A binder for this site on the RimI-like ribosomal protein S18 acetylase from Paenibacillus had to match two kinds of chemistry: a hydrophobic patch on the target's helices, and a rim of charged side chains and exposed backbone. All structures and binding effects described here were computed rather than measured.

Target sequence: MLLNIKQYIRKPETMELISYAVFPDDRSIEQAIQQYEANDAWQLYGFEDGELLVGLIGFEKMDDTLLIRHISVIPENRGLGYGRGMILEVLAQEKPARVVAETDEETVDFYRSIGFEVHSLGELFPGVERFRCVYKAEEEEE

Starting minibinder, 63 residues: MDEFVRFLRIFIQFIERMLGYDPGASEETERVLAEARRAVARGDAERARPVLARARALVYSLF

The binder met the site with helices 1 and 3. Each mutant was made from the best design so far, called the working design, and compared with it. Replacements were carried forward only where stated.

## Y60F

The bottom line on Y60F was about the same predicted binding. In binder helix 3, Y60 lay against target F47, G85 and E89, hydrogen-bonding to E89 and the G85 backbone. Phenylalanine lost both bonds but settled against target F47, G81, Y82 and G85, suggesting that the hydroxyl was dispensable.

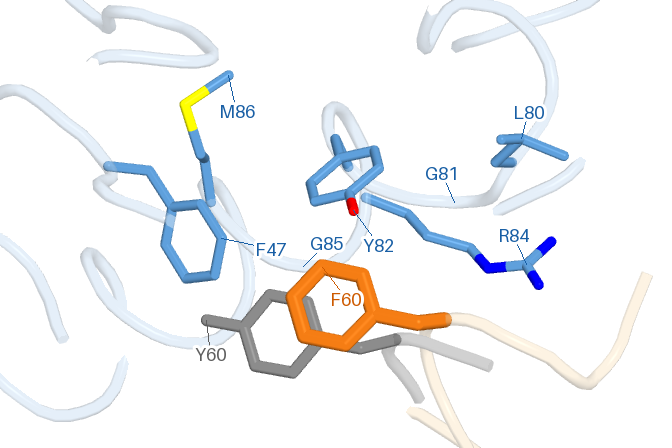
Y60F near target F47, Y82 and G85, with the old side chain gray, the new one orange and target residues blue. These views use one predicted model apiece and draw its polar contacts as dashes; the text counts only contacts that most of the models share.

## Y60S

Y60S was expected to weaken the complex greatly. The mutant could not be placed reliably on the target. Serine kept a hydroxyl but was probably too small to cover target F47 and G85 as the ring had.

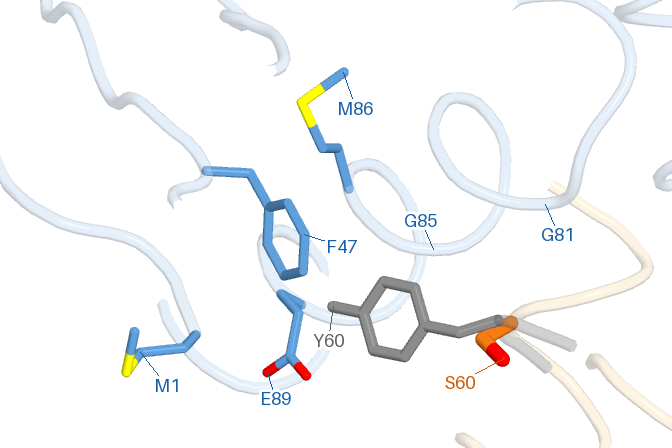
Y60S laid onto the earlier design's pose, near target F47, G85 and E89.

## F7N

The model indicated improved binding for F7N. In binder helix 1, F7 had rested on target L88 and A92, whereas asparagine hydrogen-bonded to target K95. Binder I10 also gained contact with that lysine, and binder F11 with target L88, so the benefit may have combined a polar bond with repacking nearby. This mutant became the working design.

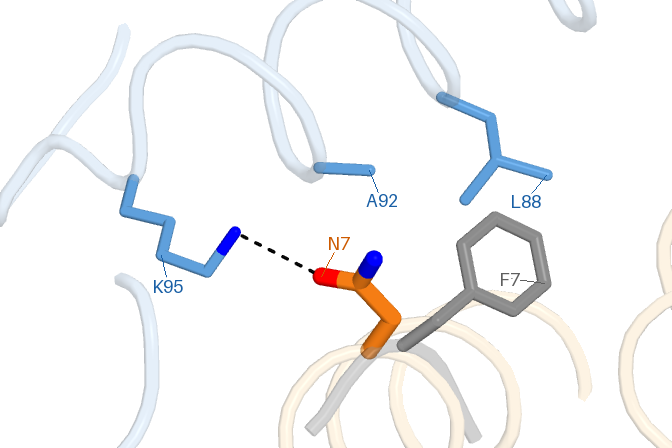
F7N beside target L88, A92 and K95.

## S61E

Adding S61E made little difference to predicted binding. Serine in binder helix 3 only grazed target R84, while glutamate formed a salt bridge with it. The cost of drawing both charges away from water may have cancelled their attraction.

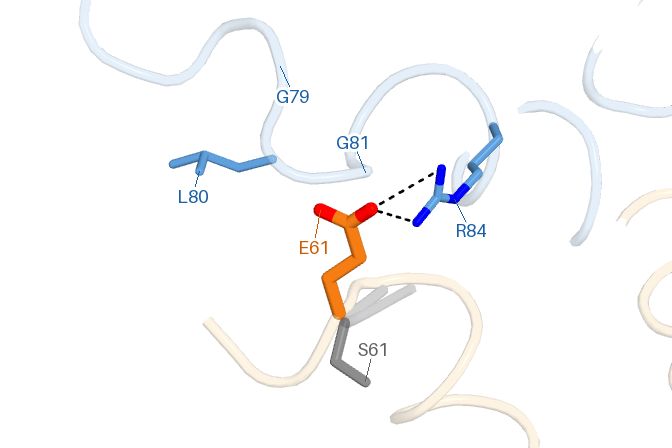
S61E near target L80, G81 and R84.

## R17Q

For R17Q, the verdict was far poorer predicted binding. Arginine in binder helix 1 leaned on target Y135 and hydrogen-bonded to the target K136 backbone. Glutamine kept only the Y135 contact, although binder Q13 picked up a bond to that backbone. Losing positive charge near the target's acidic tail was a plausible cause.

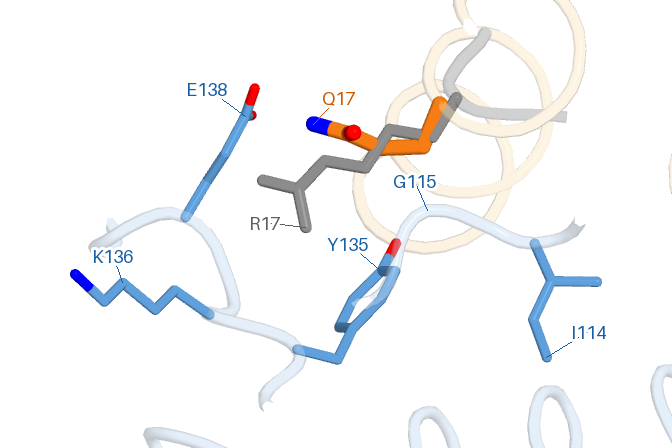
R17Q beside target Y135, K136 and E138.

## V59E

V59E was expected to destabilize the complex severely. Valine in binder helix 3 nestled against target R84 and L88, with its backbone hydrogen-bonded to R84. No dependable arrangement emerged for the mutant, but burying a carboxylate beside leucine was probably costly even with arginine nearby.

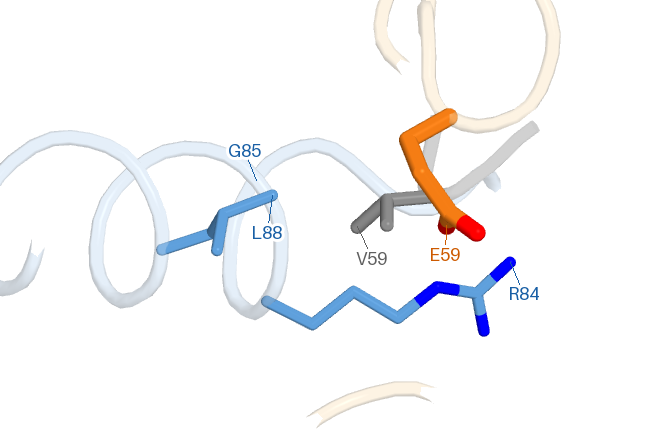
V59E superimposed on the earlier design's pose, near target R84, G85 and L88.

## F11M

Modelling of F11M pointed to impaired binding. Both side chains reached from binder helix 1 to target L88, so the contacts did not explain the loss. Methionine's greater flexibility may have contributed.

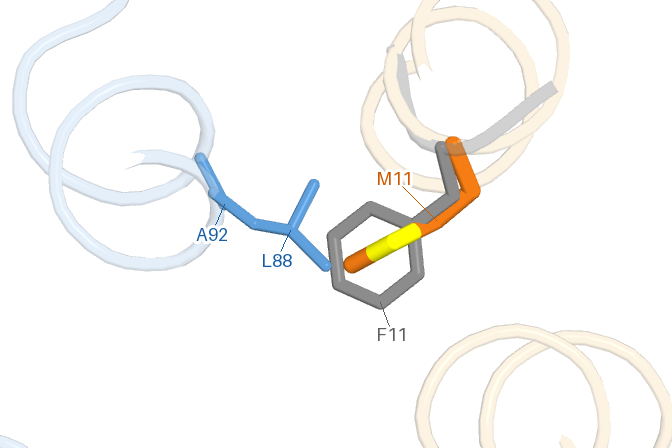
F11M near target L88 and A92.

## Q13Y

Adding Q13Y was predicted to make binding much weaker. Glutamine in binder helix 1 sat against target loop residues A137 and E138. The mutant's placement was uncertain, but a bulky ring may have fitted poorly where a slender amide had been.

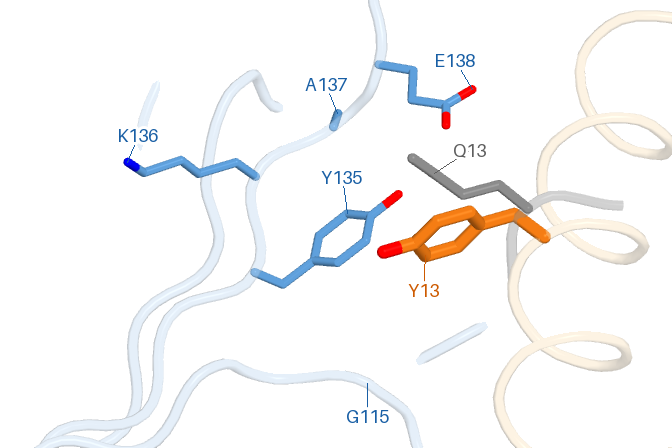
Q13Y near target Y135, A137 and E138.

## R6S and F11V

The net result of R6S with F11V, both in binder helix 1, was improved predicted binding. R6 had formed a salt bridge with target E140 but also pressed against the like-charged target K95. Serine removed that charge pairing and hydrogen-bonded to E140, while valine preserved the contact with target L88. Relief of repulsion was plausible, but neither replacement was tested alone. Both entered the working design.

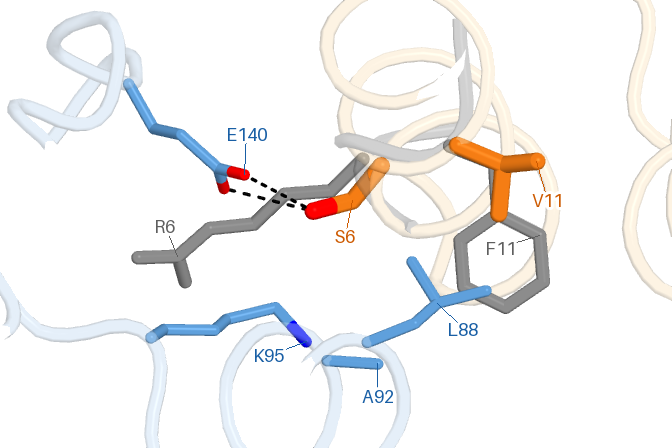
R6S and F11V with target L88, A92, K95 and E140.

## L62M

L62M was expected to leave the complex essentially unchanged. From the binder loop after helix 3, leucine and methionine each just brushed target R84, which probably left little to gain or lose.

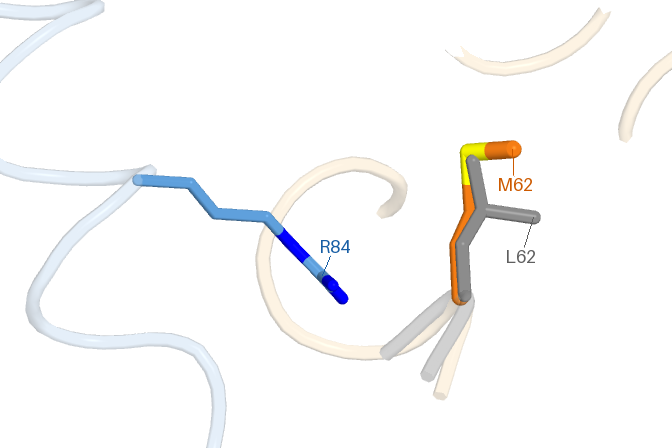
L62M beside target R84.

## V11L

The model returned impaired binding for V11L. Leucine retained valine's contact with target L88, and binder Q13 gained a hydrogen bond to the target K136 backbone, so the contacts offered no clear reason. Since methionine had also trailed phenylalanine here, shape or rigidity perhaps mattered more than size.

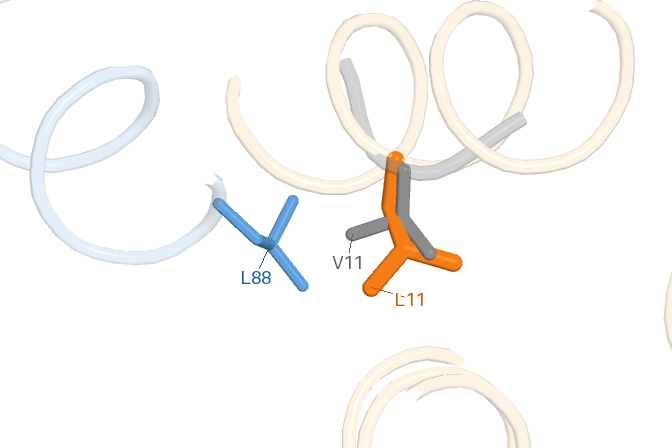
V11L beside target L88.

## F63P

Adding F63P made predicted binding tighter. The binder's terminal phenylalanine had lain against target L80 and R84, whereas proline only skimmed R84. Meanwhile, binder Y60 gained contacts with target G81 and Y82, suggesting that a compact chain end let the tyrosine seat better. The working design took on F63P.

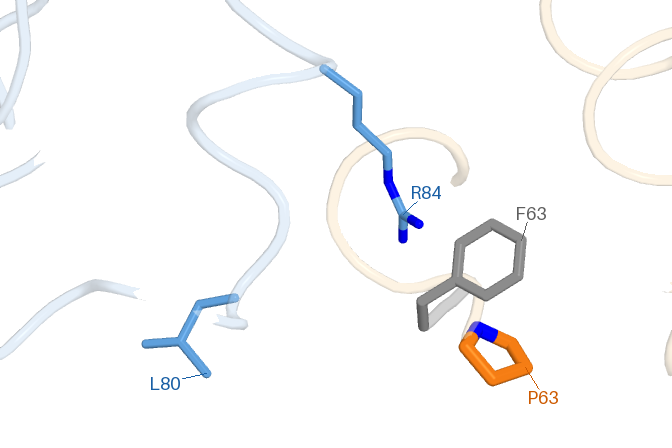
F63P near target L80 and R84.

## A53P

A53P came out with predicted binding about the same. Neither residue at this position in binder helix 3 made lasting contact with the target, although binder M1 newly touched target E140. Proline usually strains a helix, so this result was no assurance about folding.

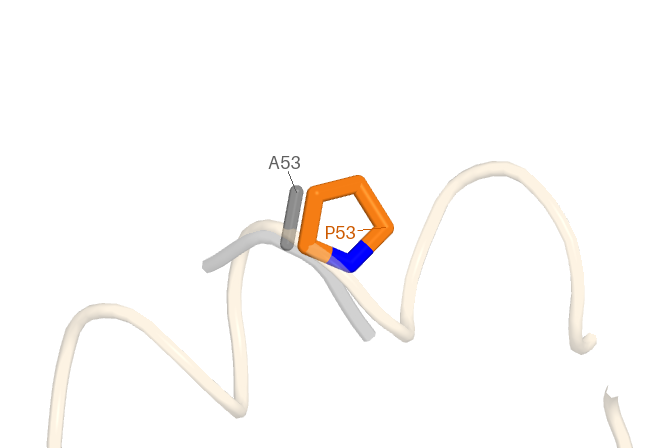
A53P, with no target residue close enough to be drawn.

## R17K and Y60L

Together, R17K and Y60L were expected to leave the complex about as stable. Lysine kept arginine's contacts with target G115 and Y135 but lost the bond to the target K136 backbone. Glutamine had lost that bond too, so charge seemed the likelier requirement. Leucine made only glancing contacts around target G81, Y82 and G85, where tyrosine had sat closely, yet its hydrophobic bulk may have sufficed. The pairing left the individual effects unresolved.

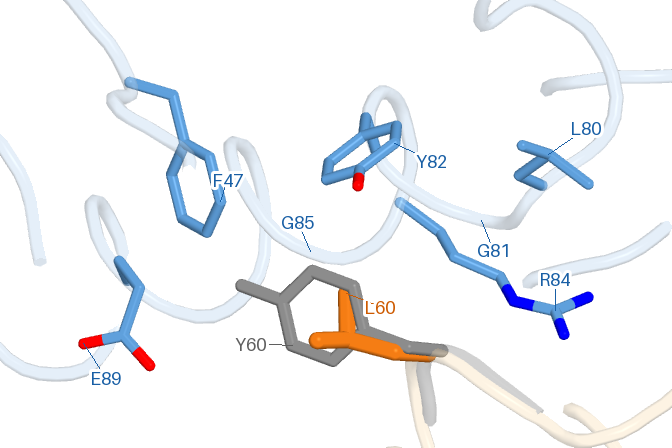
Y60L near target F47, G81, Y82 and G85.

## S6N

Modelled binding was essentially unaltered by S6N. Both small polar residues in binder helix 1 scarcely reached target K95. Binder Q13 traded its hydrogen bond to the target E138 backbone for one to target Y135, apparently an even exchange.

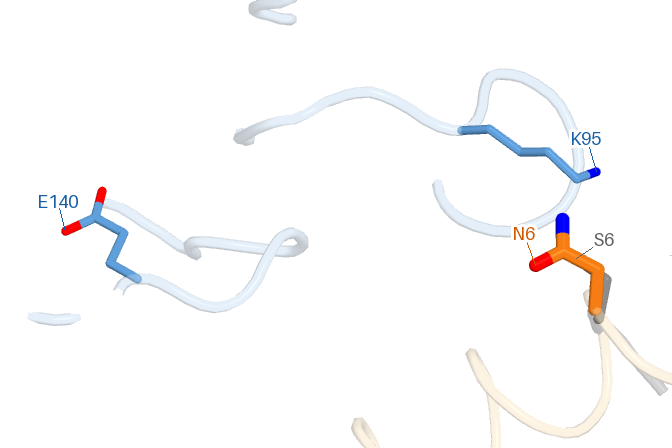
S6N near target K95 and E140.

## M18D

Introducing M18D was predicted to make binding far weaker. Methionine in binder helix 1 fitted against target R84 and I114. Aspartate formed a salt bridge with R84 but gave up that packing, and the ion pair apparently could not replace the nonpolar contact.

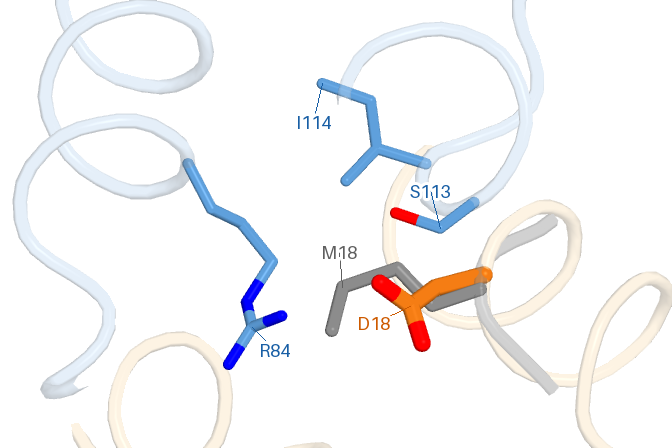
M18D beside target R84, S113 and I114.

## M18R

The upshot of M18R was much poorer predicted binding. Arginine lost methionine's packing against target R84 and I114 and brought a like charge close to R84. Because both charges fared badly, lost hydrophobic contact was the simplest shared explanation.

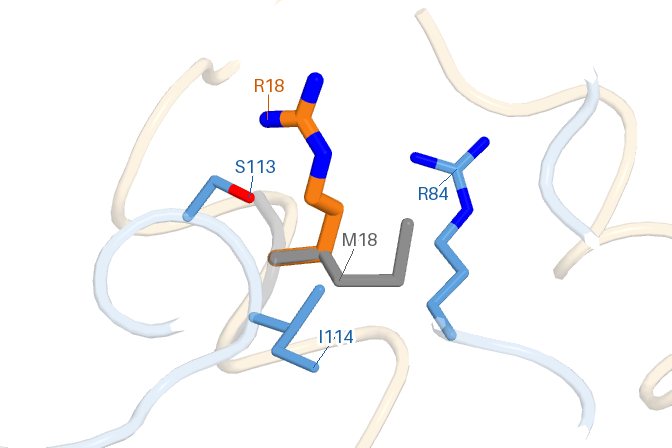
M18R beside target R84, S113 and I114.

## Y60P

Y60P was expected to weaken the complex sharply. Tyrosine had covered target F47, G81, Y82 and G85, and no trustworthy binding geometry was found for the mutant. Proline probably offered too little reach and may also have distorted the end of binder helix 3.

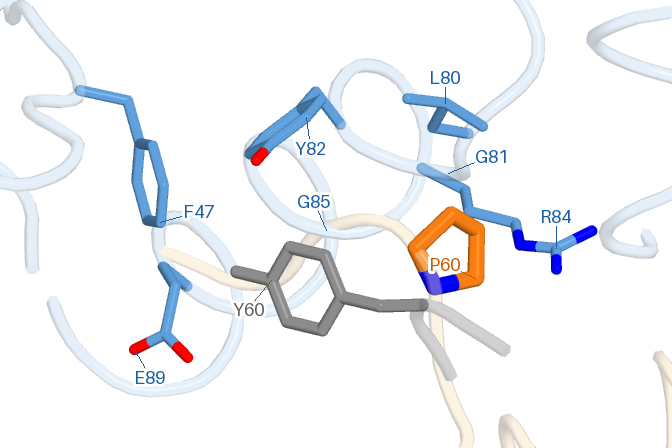
Y60P overlaid on the earlier design's pose, near target F47, G81, Y82 and G85.

## The resulting design and its lessons

The best design overall carried R6S, F7N, F11V and F63P. Its predicted binding was far better than that of the start, and its interface was modelled with confidence.

Final sequence: MDEFVSNLRIVIQFIERMLGYDPGASEETERVLAEARRAVARGDAERARPVLARARALVYSLP

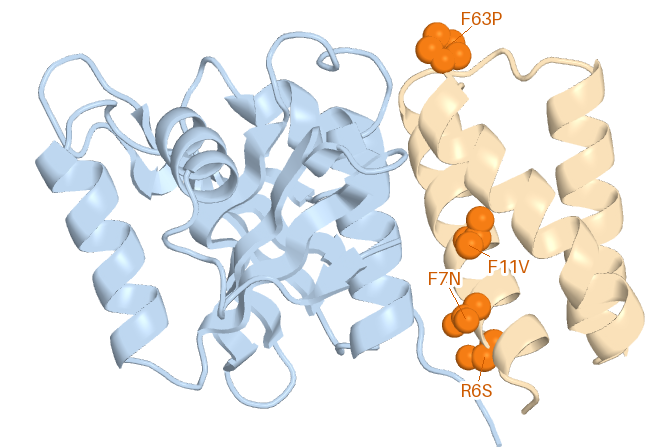
The whole final complex, with the target pale blue, the binder pale orange and side chains that differ from the start as orange spheres.

The predictions favored a hydrophobic center. Binder F14 lay among target R84, I87, L88, L91, I114 and Y135, with binder I10 and Y21 extending the contact, although none of these three was varied. The preferred binder also had methionine at 18 against target R84 and I114, valine at 59 and 11 against target L88, and a sizeable hydrophobic side chain at 60, with no need for a hydroxyl. Proline at 63 appeared to help that side chain settle.

At the rim, the predictions favored asparagine at binder position 7 facing target K95, glutamine at 13 beside target E138, and a positive charge at 17 near target Y135. A small neutral polar residue suited position 6, though its benefit was never separated from that of V11.

They disfavored charge at binder position 18, glutamate at 59, serine or proline at 60, tyrosine at 13, glutamine at 17, and methionine or leucine at 11. Neither new salt bridge to target R84 improved predicted binding, and the models favored keeping nonpolar packing against that arginine over trading it for an ion pair.